Designing a minibinder against a Sphingomonadales exonuclease domain

The target was an exonuclease domain-containing protein from Sphingomonadales.

Target sequence: MKDILTQTDRRVAILDIEASALGAGSYPIEVGVALVQGGPKPIETGARIIRPTPSWRKSGTWSPASEAVHGLSVETLNQHGHDPGEVYSWLNALLGQHVIVATDAPRYDQDWLDRLIDAAGQEQQFTIYHFEVLTHGFSADQHSHLAYLLRRSPIPHRAAPDALRLATKLMEAQLGYPPRTAPMEPTTSD

Starting binder sequence: SENEEYAQEIVETLKLVRDYLEEEAGDEEGVEKAEEFIEALEEGDLDGLDELEEFVEEFRDEHPTPKNRFIVLVIKYYIKKIQQ

The predicted pose of the binder on its target:
């Protein structure tokens, strides 16, 4: 049984992206990463809120219903958000080598990632997969346990906590006990 | 009217539920139920909102991803707006 979550020659990352709306015209507003590190190391998390481009603000969609869920205002993003190019460079530095990048919503996350990449004027350096690639070798009991853990866990609707939630429940289902976690050391401007 | 706008937001968001049920879950019964709610809302029938809320809560519980929970919260937001 191959155990991707504990492989020593590459790492696993859970990616989550929050957006301005759910439909057409939506743009990314926050990216978050949970890095599953081998051995006894804690799962590390980090996030960046994104300053919307002039084009996104002019022609994109901002949903009040979505804002009620994620709690980020356009004013916060304009004041404290990172430039899309800086955000994408940060993602590439974390995810560009020897990392399996997974998400629970690849269809949505790829669309939002494409918009980020277009704004950054760069090329995608990593592939994102559905997180089921990480559970391919789970037993039926582990699948059931994961479903139970995810069903009962709260979702804060912020990118790093949402990514951490998936990462910790995947690891708990695999290990039989909760993993340790820690934030990445960078300073945030939230 | 505001309720017509809220109902249309529910319709657009419920199509995401339908698409997931068809494409990711393969749940034909769920697809039919989602389409029934969409059709009712498009015809202006707002009597089934309690049943709709139960349907989307079941969807959330059976497919508990962050995006699906987000989708359900958006639908519930507009249901609440109509019922105020």
């Amino acid at each position: 049984m191959k155990d991707i979550l504990t492989q020593t020659d590459r790492r696993v990352a859970i990616l989550d992206i929050e957006a301005s709306a759910l439909g057409a015209g939506s743009y990314p507003i926050e990216v978050g990463v949970a890095l599953v590190q081998g051995g006894p190391k804690p799962i590390e998390t980090g996030a960046r809120i994104i300053r919307p481009t002039p084009s996104w603000r002019k022609s994109g969609t901002w949903s009040p219903a979505s804002e009620a869920v994620h709690g980020l205002s356009v004013e916060t993003l304009n004041q404290h958000g990172h430039d899309p190019g800086e955000v994408y460079s940060w993602l590439n530095a974390l995810l560009g080598q020897h990392v399996i990048v997974a998400t629970d919503a690849p269809r949505y996350d790829q669309d939002w990632l494409d918009r980020l990449i277009d704004a950054a004027g760069q090329e995608q350096q990593f592939t994102i997969y559905h997180f089921e690639v990480l559970t391919h070798g789970f037993s039926a009991d582990q699948h059931s346990h994961l479903a139970y853990l995810l069903r009962r866990s709260p979702i804060p609707h912020r990118a790093a906590p949402d990514a951490l939630r998936l990462a910790t429940k995947l690891m708990e289902a695999q290990l039989g006990y909760p993993p340790r976690t820690a934030p990445m050391e960078p300073t945030t401007s939230d | 009217s505001e309720n017509e706008e809220y109902a249309q937001e529910i319709v657009e968001t419920l199509k995401l539920v339908r698409d997931y049920l068809e494409e990711e879950a393969g749940d034909e019964e769920g697809v039919e139920k989602a389409e029934e709610f969409i059709e009712a809302l498009e015809e202006g029938d707002l009597d089934g909102l309690d049943e709709l809320e139960e349907f989307v809560e079941e969807f959330r519980d059976e497919h508990p991803t962050p995006k699906n929970r987000f989708i359900v919260l958006v639908i519930k937001y507009y249901i609440k707006k109509i019922q105020q």

Every structure and binding effect described here was predicted by computation, and none was measured.

The first step changed the binder's glutamate 23 to aspartate and was predicted to be neutral, so the starting design remained the incumbent. Glu23, in helix 1, had formed a salt bridge with target Arg107. Aspartate kept the charge on a shorter side chain, but the variant could not be placed reliably enough to tell whether the bridge survived.

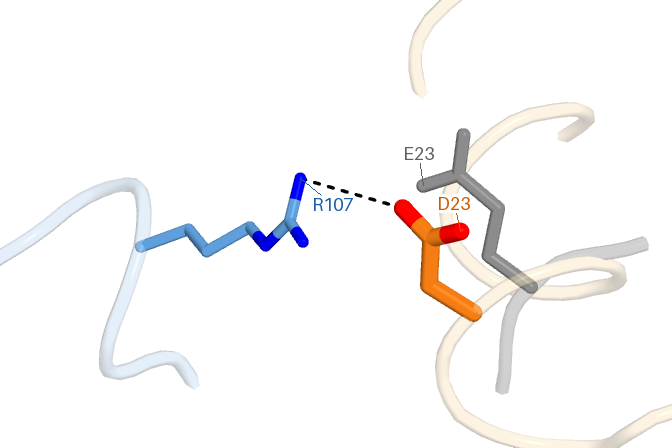
Glutamate 23 to aspartate beside target Arg107, with the old side chain gray, the new one orange and the target blue. Each close-up shows one of several predicted models, with close polar atoms joined by dashes; the discussion ignores those that don't recur across predictions.

The second step combined glutamate 62 to lysine, phenylalanine 70 to alanine, leucine 73 to tyrosine and tyrosine 77 to arginine. It was predicted to be deleterious. Along binder helix 4, Phe70 and Leu73 had covered target Val69 and His157, while Tyr77 had rested on target Ala65 and Ala68. Disturbing that nonpolar face was a plausible cost, though the variant's position was uncertain.

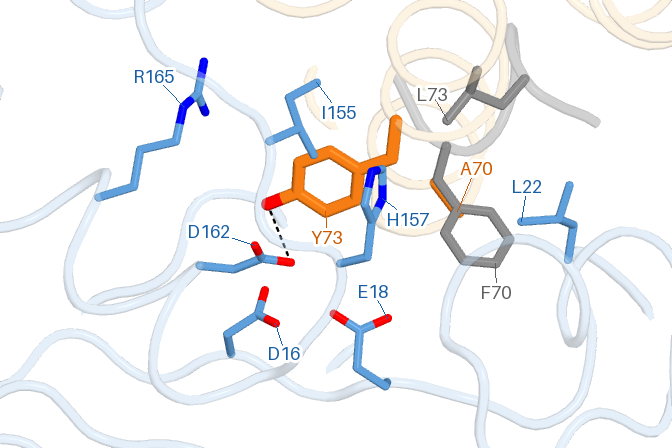
Phenylalanine 70 to alanine and leucine 73 to tyrosine, with target Glu18, Leu22 and His157.

Next came glutamate 23 to leucine, arginine 69 to proline, phenylalanine 70 to isoleucine and tyrosine 78 to phenylalanine, together predicted to be deleterious. The binder gave up the charge that had paired with target Arg107, along with the arginine that had hydrogen bonded to the target backbone at Leu150, Arg151 and Ser153. Proline may also have strained helix 4, but no dependable complex emerged.

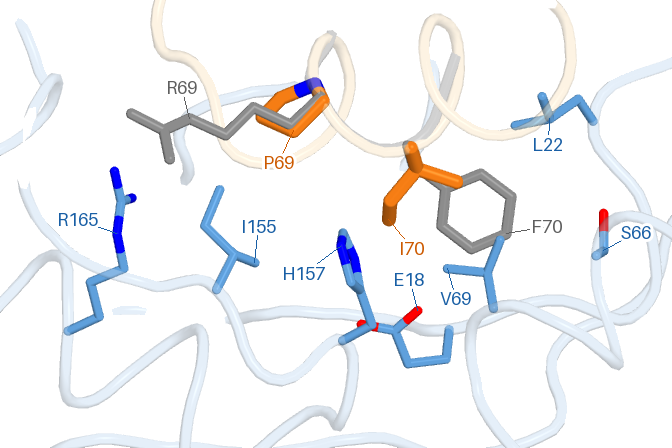
Phenylalanine 70 to isoleucine and arginine 69 to proline, overlaid on the earlier design's pose, with target Leu22, Val69 and Ile155.

Changing glutamate 23 to glycine, lysine 67 to glutamine, arginine 69 to asparagine and valine 74 to arginine was predicted to be deleterious. Binder Lys67 had formed salt bridges with target Asp16 and Asp109, which an uncharged glutamine could not replace. With several changes and an unresolved binding mode, that was only one possible cause.

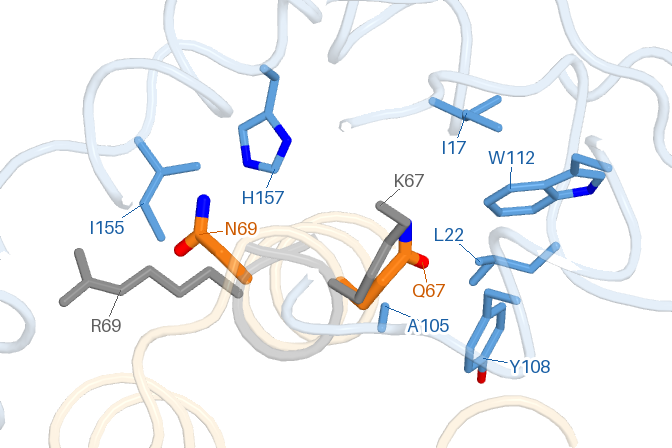
Lysine 67 to glutamine and arginine 69 to asparagine, with target Tyr108, Trp112 and Ile155.

Leucine 16 to valine, tried alone, was predicted to be deleterious. Leu16 had reached from binder helix 1 to target Leu22. The new contacts were unclear, but valine, being shorter and less suited to a helix, may have supported that hydrophobic contact poorly.

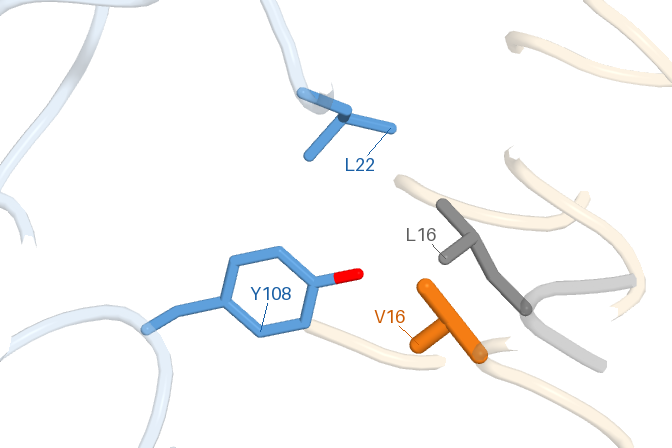
Leucine 16 to valine, with target Leu22 and Tyr108.

In the loop before helix 4, threonine 65 to serine was predicted to be neutral. Thr65 had only grazed target Asp104, whereas serine settled against it. Binder Arg69 also traded its hydrogen bond to the backbone of target Leu150 for one to target His157. These and other shifts brought no net advantage, and the threonine stayed.

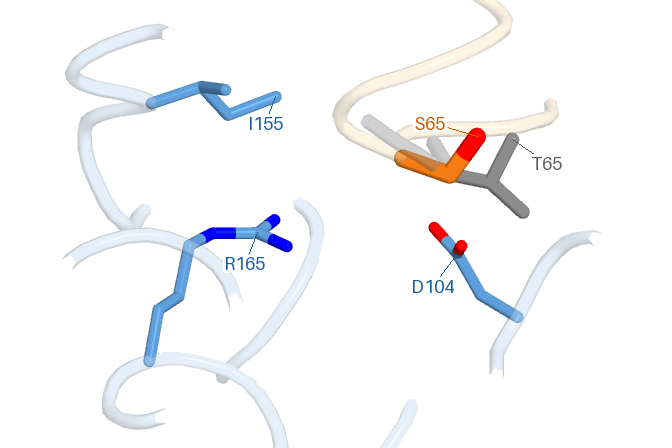
Threonine 65 to serine, with target Asp104, Ile155 and Arg165.

The seventh step made leucine 16 to valine, aspartate 19 to asparagine, leucine 73 to glutamate and tyrosine 77 to arginine, a set predicted to be deleterious. It put charges where the binder had lain against the target's nonpolar Ala65, Ala68 and Val69. No clear pose resulted, and the valine, already unfavorable alone, might have been enough to explain the loss.

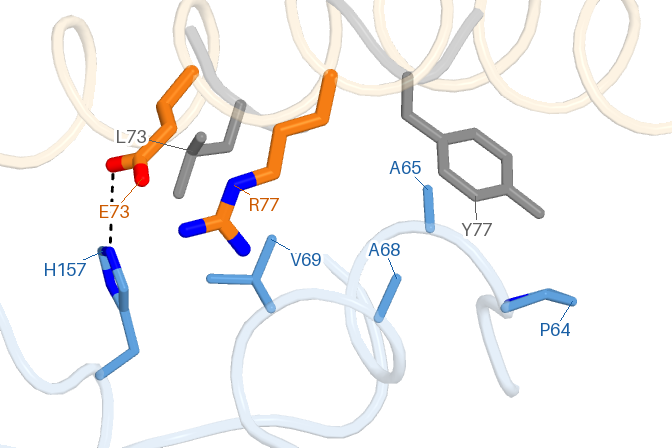
Tyrosine 77 to arginine and leucine 73 to glutamate, with target Ala65, Ala68 and Val69.

Valine 74 to tryptophan was predicted to be deleterious. The binder's compact Val74 had fitted against target Leu22 and Ala65. A large indole ring may have crowded that spot, although the modelled complex was too uncertain to show it.

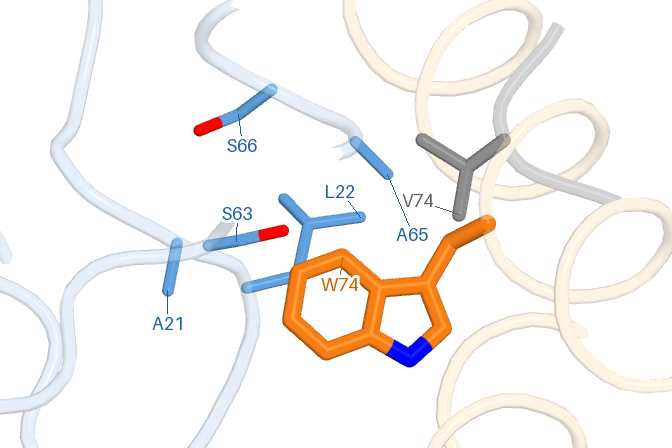
Valine 74 to tryptophan, with target Ala21, Leu22 and Ala65.

For isoleucine 71 to leucine, the predicted effect was deleterious. Ile71, in binder helix 4, had made only glancing contact with target Leu22 and Tyr108, and the variant had no trustworthy placement. The contacts did not explain this result.

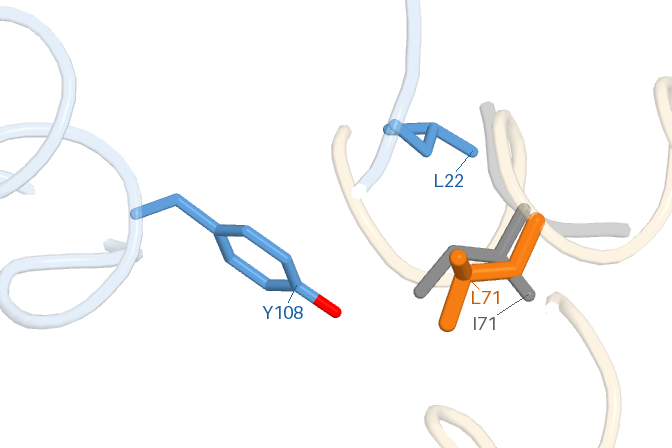
Isoleucine 71 to leucine, with target Leu22 and Tyr108.

The tenth step, phenylalanine 70 to lysine, was predicted to be strongly beneficial, and the variant replaced the starting design as the incumbent. Phe70 had sat among target Leu22, Ser66, Val69 and His157. Lysine kept all but the serine contact and added a salt bridge to target Glu18, while binder Lys67 gained one to target Asp104. The site probably suited lysine because its hydrocarbon stem could cover nonpolar residues as its charged tip reached polar groups that a phenyl ring could not satisfy.

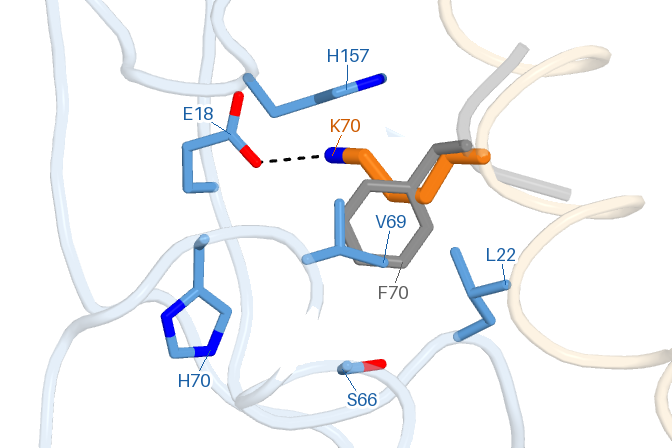
Phenylalanine 70 to lysine, with target Glu18, Leu22, Val69 and His157.

On that background, threonine 13 to lysine, leucine 16 to tyrosine, proline 66 to asparagine and valine 74 to threonine were together predicted to be strongly deleterious. Binder Leu16 and Val74 had both leaned on target Leu22, and Pro66 on target Asp104 and Ile155. More polar replacements may have weakened this packing, but their arrangement could not be established.

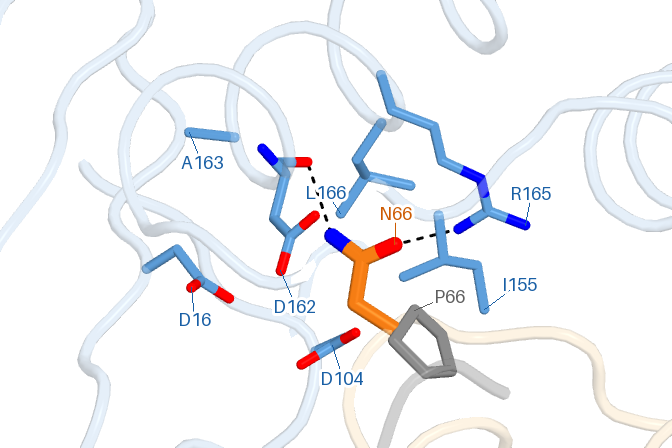
Proline 66 to asparagine, with target Asp104, Ile155 and Asp162.

Arginine 69 to aspartate was predicted to be strongly beneficial and joined Lys70 in the incumbent. Arg69 had hydrogen bonded to the backbone of target Arg151, but had also held its positive charge close to target Arg165. Aspartate kept the contact with target Ile155 and lay against target His157, forming a hydrogen bond with it. Relief of the repulsion, together with the new bond, probably outweighed the lost backbone interaction.

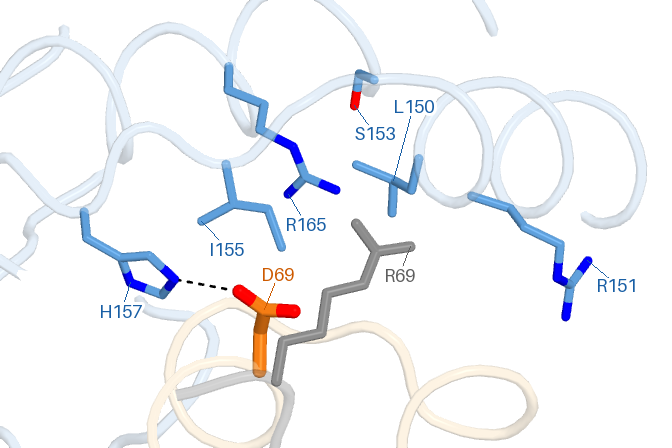
Arginine 69 to aspartate, with target Arg151, Ile155, His157 and Arg165.

Tyrosine 77 to arginine, now on its own, was predicted to be strongly deleterious. The binder's aromatic ring had spread across target Pro64, Ala65 and Ala68, whereas arginine reached only the alanines. This nonpolar helical surface seemed to prefer a flat ring to a flexible, charged chain, and new contacts elsewhere with target Asp162 and Arg165 did not compensate.

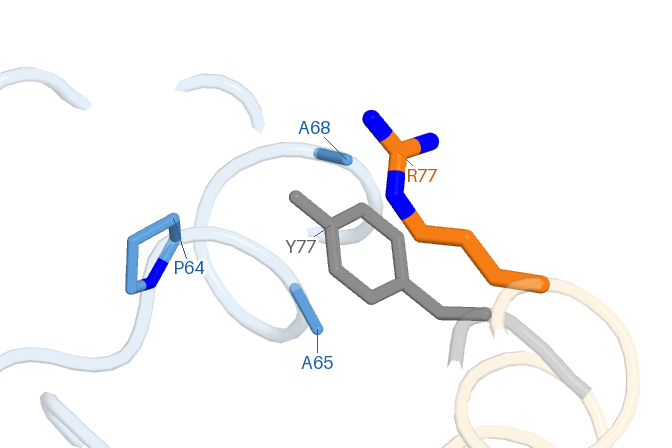
Tyrosine 77 to arginine, with target Pro64, Ala65 and Ala68.

Step fourteen tried valine 74 to tryptophan on the updated incumbent, where it was predicted to be strongly deleterious. Tryptophan retained target Leu22 and Ala65 and added Ala21, Ser63 and Ser66, while binder Tyr78 gained a hydrogen bond to target Ser63. The contacts alone did not account for the loss. Since the change fared poorly on both backgrounds, accommodating the ring may have cost more than the extra surface returned.

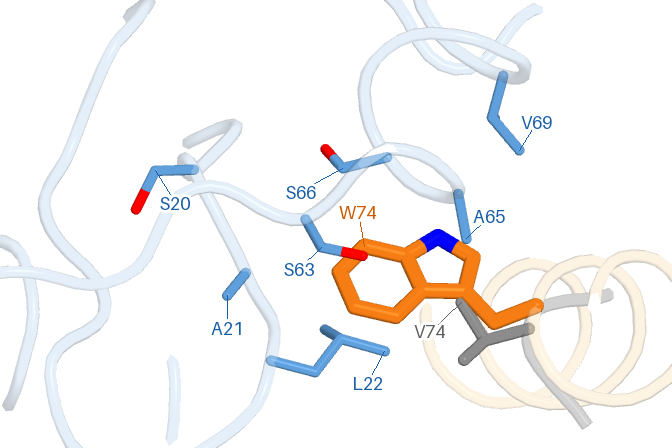
Valine 74 to tryptophan, with target Ala21, Leu22, Ser63, Ala65 and Ser66.

Proline 66 to arginine, isoleucine 71 to histidine, leucine 73 to phenylalanine and tyrosine 78 to methionine followed, with a strongly deleterious predicted effect. Binder Arg66 formed salt bridges with target Asp16, Asp104 and Asp109, but lacked proline's contact with target Ile155. Binder Lys67 lost its own bridge to Asp16, suggesting that the neighboring positive charges competed. Met78 also only brushed target Ala65, where tyrosine had rested, so the blame could not be assigned to one change.

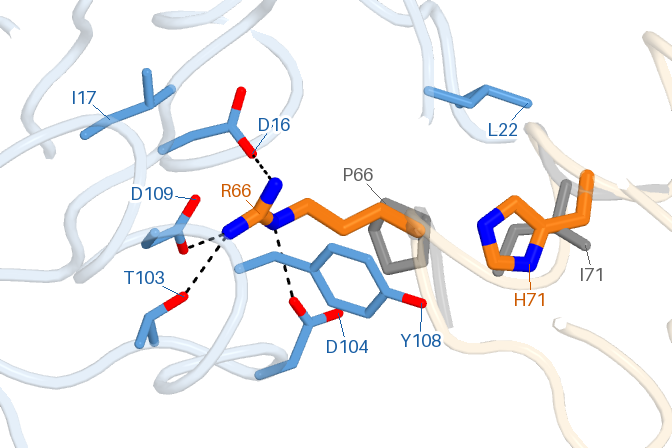
Proline 66 to arginine and isoleucine 71 to histidine, with target Asp16, Leu22, Asp104 and Asp109.

The combination of glutamate 62 to isoleucine, lysine 67 to tryptophan, aspartate 69 to isoleucine and isoleucine 71 to glutamine was predicted to be strongly deleterious. Binder Trp67 still touched target Ala105, Tyr108 and Trp112, but the salt bridges to target Asp16 and Asp109 were gone. Binder Ile69 could not hydrogen bond to target His157. Hydrophobic contact appeared to be a poor substitute for these polar pairings, though neither change was tested alone.

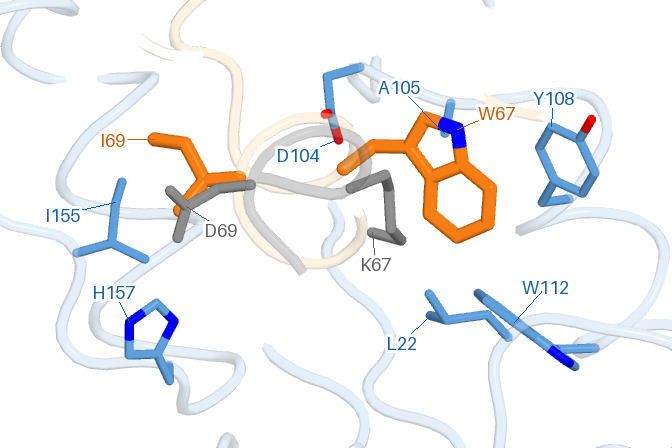
Lysine 67 to tryptophan and aspartate 69 to isoleucine, with target Tyr108, Trp112, Ile155 and His157.

Another step brought glutamate 23 to aspartate, aspartate 69 to asparagine, lysine 70 to glutamine and leucine 73 to proline, and was predicted to be deleterious. On the binder, Asp23 held the bridge to target Arg107, but Asn69 lost target His157. Gln70 hydrogen bonded to target Glu18 and the Ile17 backbone while giving up lysine's packing against target Leu22, Ser66 and Val69. Those losses, or a proline within helix 4, could have been responsible.

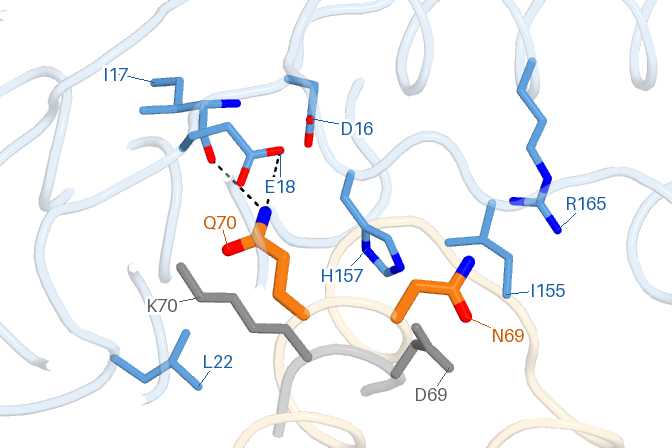
Lysine 70 to glutamine and aspartate 69 to asparagine, with target Ile17, Glu18, Ile155 and His157.

Glutamate 22 to lysine, glutamate 23 to aspartate, valine 72 to alanine and glutamine 83 to arginine were together predicted to be beneficial, and all entered the incumbent. Binder Asp23 preserved the bridge to target Arg107, and the other changed positions had no lasting target contact before or after. The binder's loop residue Pro64 gained packing against target Leu150 and Arg151 and a backbone hydrogen bond to target Arg165. A subtle repositioning or the binder's less negative charge may have helped, but no single change could be credited.

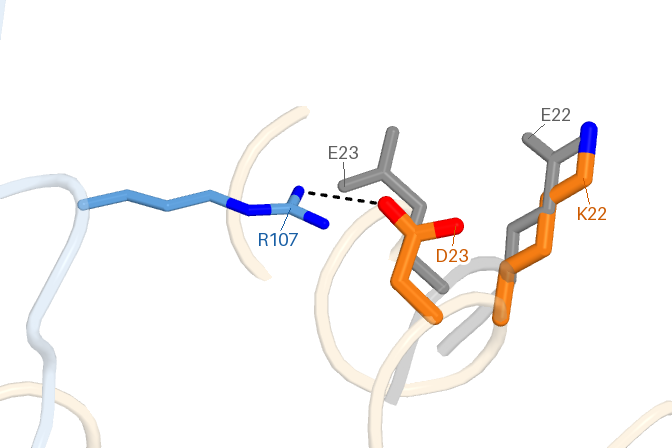
Glutamate 23 to aspartate and glutamate 22 to lysine, with target Arg107.

That variant was the best design overall, carrying Lys22, Asp23, Asp69, Lys70, Ala72 and Arg83. It was predicted to be far better than the start, with a confidently modelled interface.

Final binder sequence: SENEEYAQEIVETLKLVRDYLKDEAGDEEGVEKAEEFIEALEEGDLDGLDELEEFVEEFRDEHPTPKNDKIALVIKYYIKKIRQ

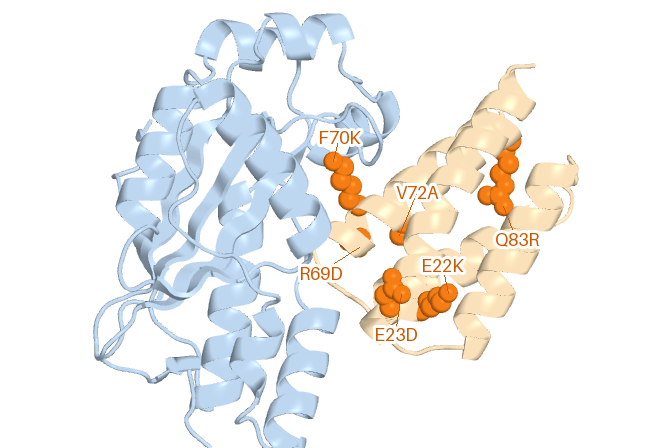
The whole final complex, with the target pale blue, the binder pale orange and side chains that differ from the start as orange spheres.

The predictions favored a binder whose helix 4 began with well-matched charges. Lys67 paired with target Asp16, Asp104 and Asp109. The large gains came from aspartate at binder position 69, bonded to target His157 where arginine had faced a like charge, and from lysine at 70, which combined nonpolar packing with a polar tip. That lysine first paired with target Glu18 and in later models with the backbone of target Ala19, so its exact partner was less certain than its predicted benefit.

Around this center, the predictions favored keeping Pro66 against target Ile155, Leu16, Ile71 and a compact Val74 around target Leu22, Leu73 on target Val69, and the ring of Tyr77 over target Pro64, Ala65 and Ala68. Either acidic residue at binder position 23 served target Arg107. The clearest things to avoid were valine at 16, leucine at 71, tryptophan at 74 and arginine at 69 or 77. Combined changes also argued, less directly, against removing the charge at 67 or adding prolines within helix 4.